# Fitting a minibinder to the helices of Csm2

The binder covers a largely helical surface of Csm2, a CRISPR system Cms protein from Candidatus Bipolaricaulota. One stretch mixes basic side chains with phenylalanine and methionine, while its neighbour runs from acidic residues through a nonpolar patch to an arginine.

Target sequence: MQRYGQRGQRQTPSLVSDQEIEQIIAGDANKLVEVAERLGQDFAKDGQGVKKLSTSQIRNVFGEVKRLQMKGQFDQQAARELILLKPKLAYQAGRHDETKVPQLAEVLSNAIDRVGSDQRRFEHFVDFFEAILAYHRKHGGK

Starting binder, 89 residues: SLRYILHRFPDRLEEKYRRGEPLTDEEVETMRIFFRILRERFASPLEVPILTLAEDWLDELEHDEDEDNDEFRWLIFLILADFVRRRLQ

This is the structural model for those sequences.
């Protein structure tokens, strides 16, 4: 029984740091645009044996976010519903582990952790999710 | 004015959304026209891709006969309504 890291121990590099995610959710619009384009561009391409992102694989989660936004107020029930998207993200990541979905799911789950019950942070989270999808499309994604 | 006209349709659909009624095919086609106008006349370069994505999703609906499209149609409307509310105020 041999465990040895040299046998192609190859981590997919993190495309965004926890600090960048905190800056985005706290309201740094320049960081939001910078990171969303970086992620969207990467997610639109195959890479390292992993298929590019298809928006159909995450569209249901995005739809639930937009429904929360349409309610008008980010109350405690909405904040709870947002947290409950994390297991749905994990489910999509498991179903599509041959794609860029796990990377997106990790980023979004980490961003949700930083929203709490703060309405402005929720708005920044929605802006971030939308921007990732928009830049994904801009760079040829479907 | 064009701005007034662009608010009337989304405002009516928002009431319909709150009542839980489905979008008709005619309303979906009207959304397509609105997305084109918004993309061509009002969107900044940073806003063009999300509107383009919404138009692509409408094209997917035309080629998909799945009866469970109501939630997808309403998702596309929510993109439209958010743009109009935030950007054309």

All structures and outcomes here are computed predictions, with no binding experiment behind them.

Initially, binder helix 3 lays Leu53 against target Leu133 and Arg137, and Trp57 against target Arg59 and Phe62. Helix 4 sets Leu78 against target Lys66, Arg67 and Met70. Each trial modifies the current lead, the best design so far.

## Along the two contact helices

Trial 1: does p.Asp56Ala + p.Leu78Met + p.Arg86Lys bind more tightly than the starting design?

Prediction: yes, and it becomes the current lead. Binder Met78 keeps leucine's partners, while Lys86 pairs with target Glu123 as well as Asp127. Binder Ala56 still touches target Arg137 but gives up salt bridges to it and Lys142. No swap can be credited alone.

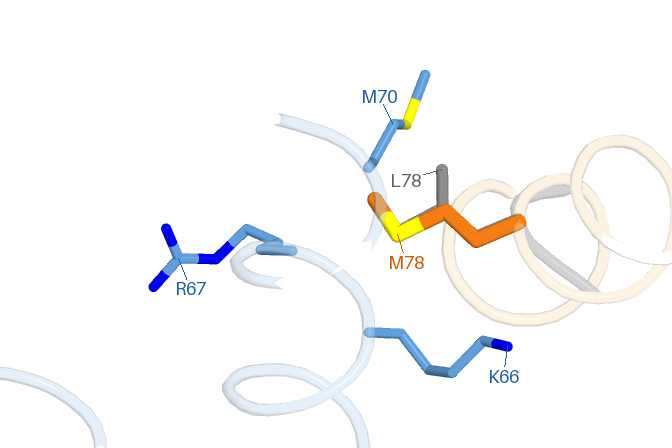
Binder p.Leu78Met, old side chain gray and new orange, beside target Lys66, Arg67 and Met70 in blue. Throughout, dashed lines are the polar contacts of just the one model drawn; the discussion ignores those that don't recur across predictions.

Trial 2: would I regret ordering p.Glu15Ala + p.Met31Leu + p.Glu71Gln?

Prediction: probably; binding gets far worse. Binder Gln71 only grazes target Glu64, and the other two positions make no lasting contact. Binder Tyr17 loses target Met70, but the mixed gains and losses hardly explain such a drop.

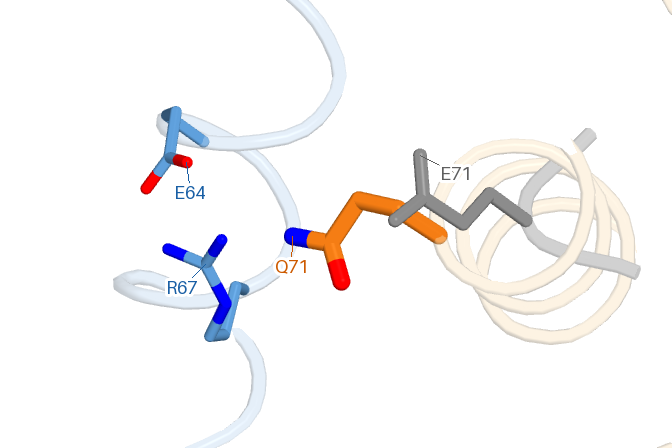
Binder p.Glu71Gln with target Glu64 and Arg67.

Trial 3: does p.Leu13Met + p.Met31Leu + p.Pro49Ala weaken the interaction?

Prediction: yes, greatly. Binder Ala49 keeps target Ala134 but loses Tyr135, and positions 13 and 31 lie off the interface. Both setbacks so far share p.Met31Leu, which might disturb the binder's own fold.

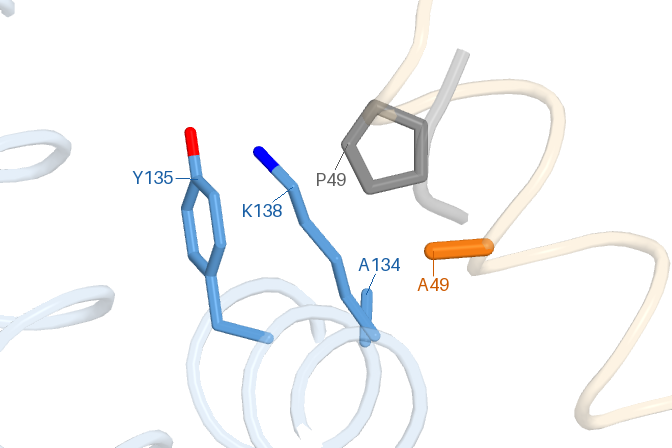
Binder p.Pro49Ala with target Ala134, Tyr135 and Lys138.

Trial 4: does p.Leu23Met + p.Leu75Ile + p.Ala81His compromise binding?

Prediction: no, it's an improvement, and all three swaps carry forward. Binder His81 reaches target Met70, which the shorter alanine did not. Binder Ile75 keeps target Phe62 and Gly63 while releasing Arg59 and Lys66. Binder Met23 stays off the interface, and Glu71 gains a salt bridge to target Arg67.

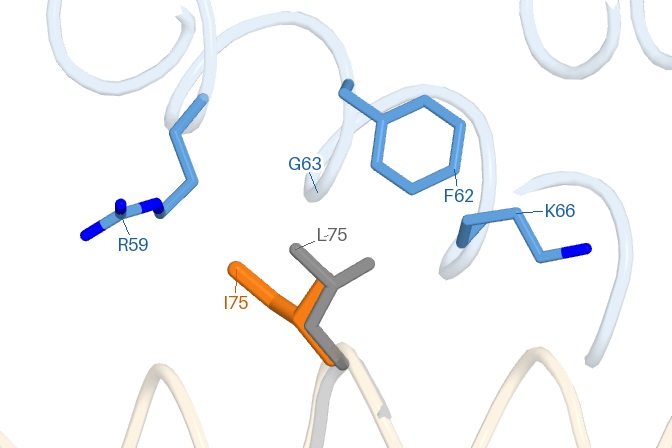
Binder p.Leu75Ile with target Arg59, Phe62, Gly63 and Lys66.

Trial 5: does p.Arg18Asn + p.Phe72Ile + p.Phe77Pro bind more tightly than the current lead?

Prediction: no, much less tightly. Binder Ile72 still meets target Arg59 and binder Asn18 brushes target Met70, but salt bridges to target Arg67 and Arg137 disappear. Proline lacks a backbone hydrogen-bond donor, so Pro77 may distort binder helix 4.

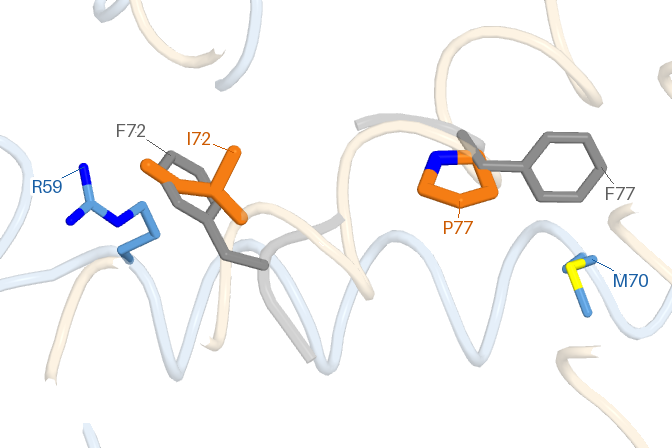
Binder p.Phe72Ile + p.Phe77Pro with target Arg59 and Met70.

## Nonpolar patches and their charged borders

Trial 6: is p.Pro49Leu + p.Leu53Lys + p.Phe72Ile an order I'd regret?

Prediction: probably; binding is far worse, with no reliable placement of the binder. In the current lead, Leu53 rests on target Leu133, Ala134 and Arg137. Lysine would put positive charge against nonpolar groups and an arginine, a plausible mismatch.

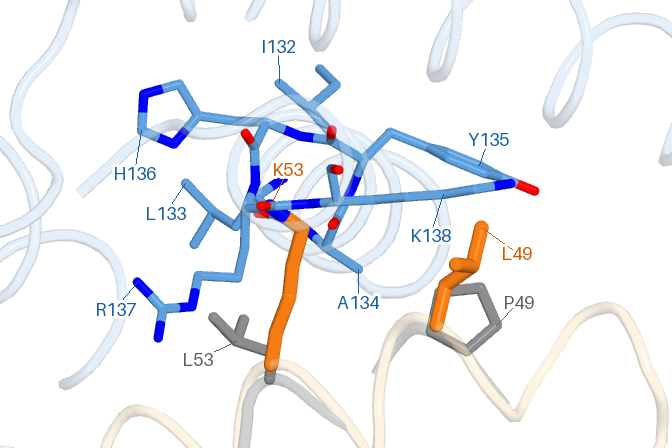
Binder p.Pro49Leu + p.Leu53Lys, overlaid on the earlier pose, with target Leu133, Ala134, Tyr135 and Arg137.

Trial 7: does p.Glu60Tyr + p.Phe77Val + p.Met78Gln loosen the interaction?

Prediction: yes, severely, and the binding geometry becomes uncertain. Tyrosine cannot reproduce binder Glu60's salt bridge to target Arg137. Polar glutamine may also replace methionine poorly against target Met70, which binder Phe77 had only skimmed.

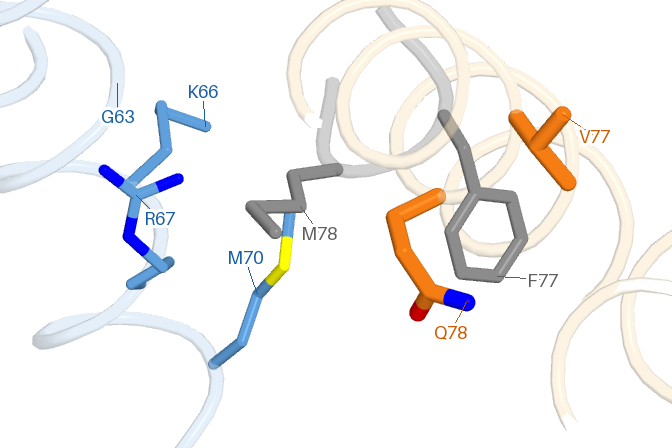
Binder p.Phe77Val + p.Met78Gln with target Gly63, Lys66, Arg67 and Met70.

Trial 8: is binding compromised by p.Arg18Val + p.Leu53Asn + p.Asp82Ala?

Prediction: yes, badly, and the binder sits differently. Its Asn53 merely grazes target Glu130, abandoning leucine's packing. Its Ala82 loses aspartate's hydrogen bond to target Gln69 and lies against Lys66, Arg67 and Met70. Losing both footholds may explain the shift.

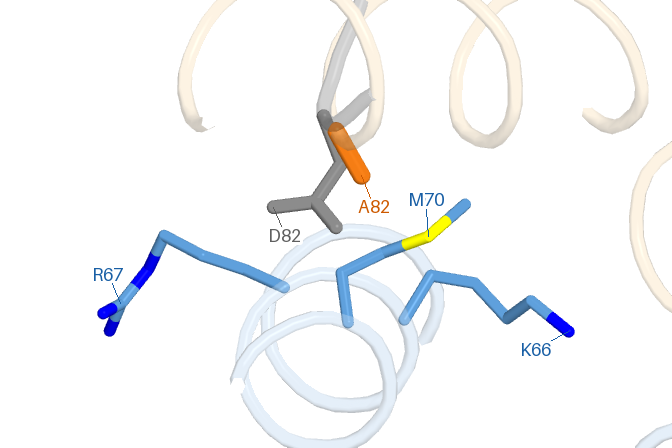
Binder p.Asp82Ala, with the old binder overlaid on the new pose, beside target Lys66, Arg67 and Met70.

Trial 9: does p.Glu60Gln + p.His81Ile + p.Asp82Tyr grip the target more tightly?

Prediction: no, far less tightly. Binder Ile81 still meets target Met70, but neutral Gln60 forfeits the salt bridge to target Arg137. Binder Tyr82 touches target Gln69 without the hydrogen bond, and binder Lys86 loses target Glu123. Packing apparently cannot replace these polar links.

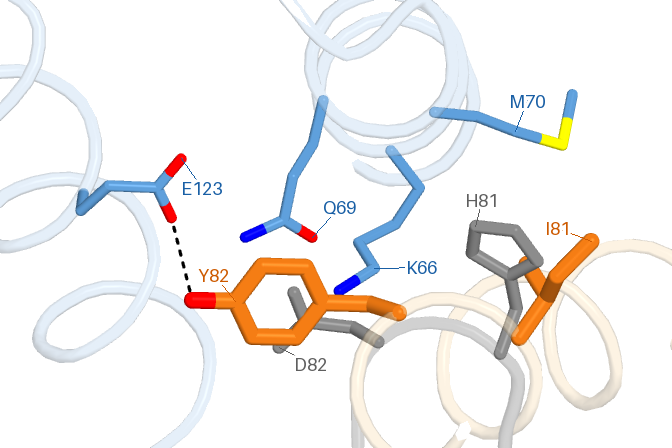
Binder p.His81Ile + p.Asp82Tyr with target Lys66, Gln69, Met70 and Glu123.

Trial 10: would I be sorry to order p.Arg18Leu + p.Leu46Asn + p.Met78Arg?

Prediction: probably; binding falls sharply. Binder Asn46 loosens leucine's contact with target Val33. Binder Arg78 hydrogen-bonds to the backbone of target Gln69, but brings positive charge near Lys66 and Arg67, which may outweigh that gain.

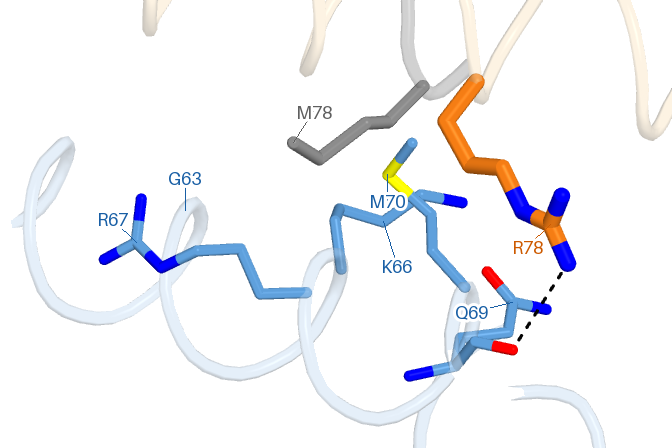
Binder p.Met78Arg with target Lys66, Arg67, Gln69 and Met70.

Trial 11: does p.Glu14Met + p.Leu53Tyr + p.Lys86His weaken the interaction?

Prediction: yes, greatly, leaving no trustworthy model of the complex. Tyrosine may be too bulky for binder Leu53's site, and mostly neutral histidine is unlikely to preserve the salt bridge to target Glu123.

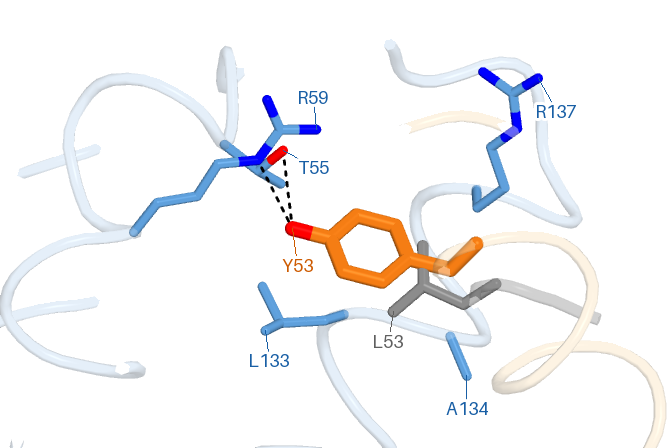
Binder p.Leu53Tyr with target Leu133, Ala134 and Arg137.

Trial 12: does p.Ile50His + p.Ile75Glu + p.Lys86Gln compromise binding?

Prediction: yes, severely, and where the binder sits is unclear. Binder Ile50 had leaned on target Glu130, and binder Ile75 on target Phe62 and Gly63, where burying glutamate is probably costly. Binder Gln86 also lacks the charge to pair with target Glu123.

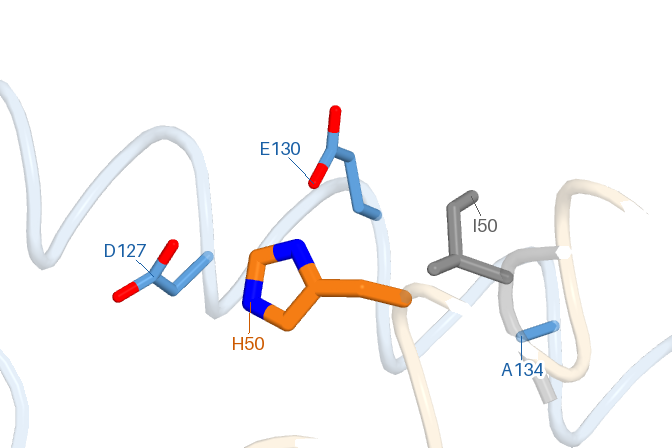
Binder p.Ile50His with target Asp127, Glu130 and Ala134.

## Around target Tyr135 and Arg59

Trial 13: does p.Ala43Ser + p.Ser44Lys + p.Pro49Ala bind more tightly than the current lead?

Prediction: yes, and it takes over as the current lead. Binder Ala49 meets both target Ala134 and Tyr135, where proline met only Tyr135, and binder Leu46 gains target Ala131 and Tyr135. The two loop swaps make no lasting contact. Since p.Pro49Ala also appears in trial 3, the surrounding sequence seems to matter.

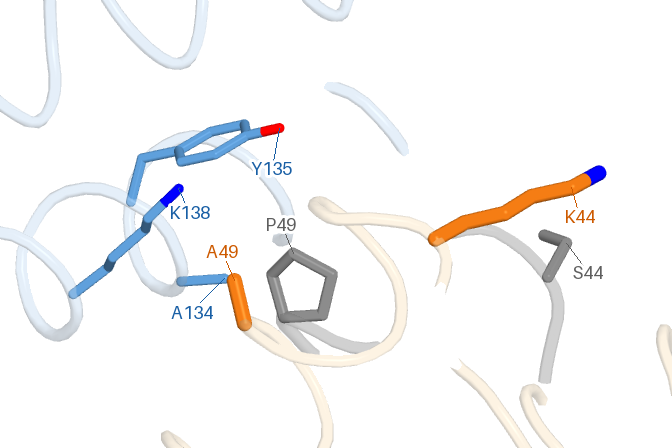
Binder p.Ser44Lys + p.Pro49Ala with target Ala134, Tyr135 and Lys138.

Trial 14: would I regret ordering p.Glu15Ala + p.Arg18His + p.Phe72Gln?

Prediction: not really; binding is about the same, so the current lead stays. Binder Gln72 trades packing against target Arg59 for a hydrogen bond to Asn60. Binder His18 loses arginine's hydrogen bond to the target Met70 backbone. These changes may be minor or may cancel.

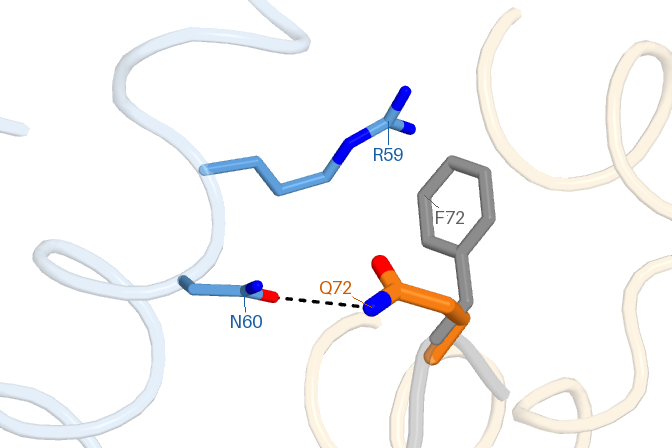
Binder p.Phe72Gln with target Arg59 and Asn60.

Trial 15: is the interaction weaker with p.Glu14Lys + p.Ala49Gly + p.Phe72Tyr?

Prediction: yes, it weakens. Binder Tyr72 adds a hydrogen bond to target Arg59, and binder Lys14 reaches target Met70. However, binder Gly49 loses most of alanine's packing, and its flexibility may destabilize helix 3.

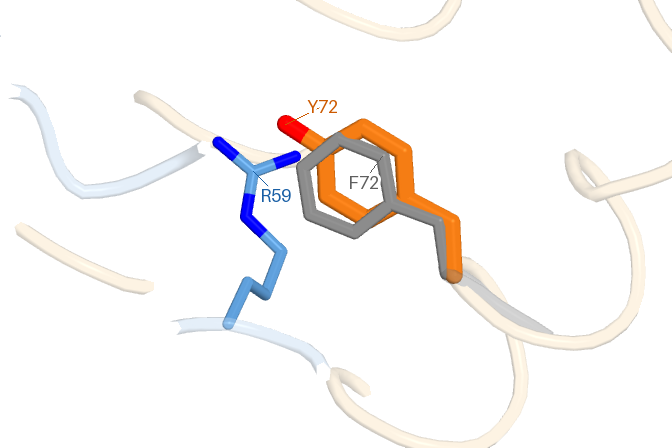
Binder p.Phe72Tyr with target Arg59.

Trial 16: does p.Ala49Val + p.Ile50Met + p.Glu67Val compromise binding?

Prediction: yes, it does. Binder Val49 keeps alanine's partners, Val67 stays off the interface, and Met50 spreads across target Asp127, Glu130 and Ala131. Salt bridges to target Lys66 and Arg67 vanish, perhaps outweighing the extra packing.

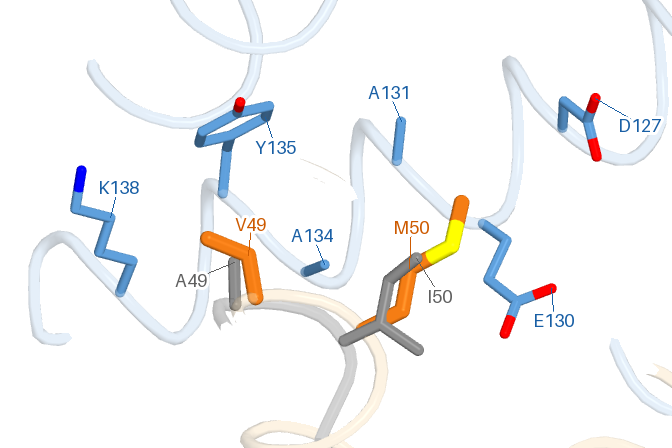
Binder p.Ala49Val + p.Ile50Met with target Asp127, Glu130, Ala131, Ala134 and Tyr135.

Trial 17: does p.Ala56Ser + p.Asp66Gly + p.Ile75Leu bind more tightly?

Prediction: no, about as tightly, and the swaps are not kept. Binder Ser56 hydrogen-bonds to target Arg137, and binder Leu75 regains target Arg59 and Lys66. Lost salt bridges to target Arg67 and Arg137 may offset this.

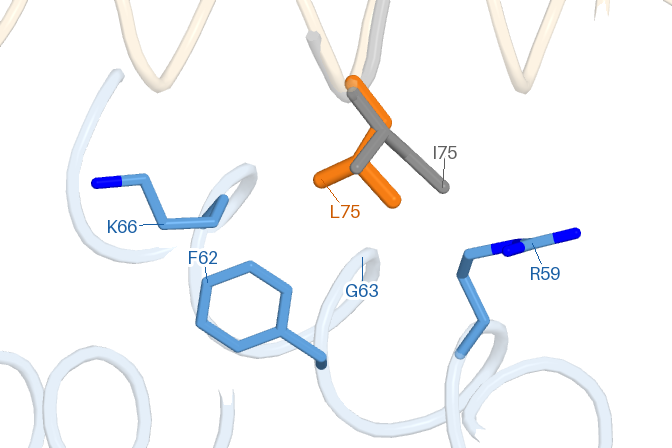
Binder p.Ile75Leu with target Arg59, Phe62, Gly63 and Lys66.

## The whole interface

The best design comes from trial 13 and also carries the swaps of trials 1 and 4. Its predicted binding is far better than the starting design's.

Final binder: SLRYILHRFPDRLEEKYRRGEPMTDEEVETMRIFFRILRERFSKPLEVAILTLAEAWLDELEHDEDEDNDEFRWIIFMILHDFVRKRLQ

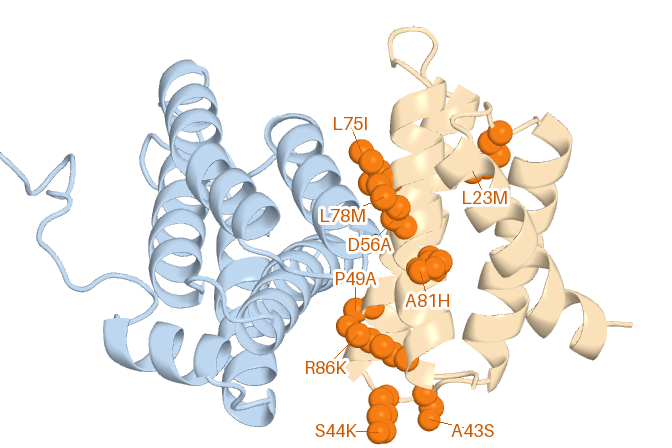
The final complex, with the target pale blue, the binder pale orange and side chains changed from the start as orange spheres.

Because swaps always come in threes, preferences at single positions are inferences. On binder helix 3, the predictions favor Leu53 against target Leu133, Ala134 and Arg137; variants with lysine, asparagine or tyrosine there all fare far worse. Binder Leu46 and small Ala49 cover target Tyr135, while Trp57, never swapped, rests on target Arg59 and Phe62.

On binder helix 4, they favor isoleucine or leucine at 75 over target Phe62 and Gly63, with binder Met78 and His81 against target Met70. Binder position 72 seems able to accept glutamine in place of phenylalanine.

Around this core, they favor complementary charges: binder Glu60 for target Arg59 and Arg137, binder Glu71 for target Arg67, binder Asp82 for target Lys66, and binder Lys86 for target Glu123 and Asp127. They disfavor removing those charges, putting charged or polar groups at binder positions 53, 75 and 78, and introducing proline or glycine into the contact helices.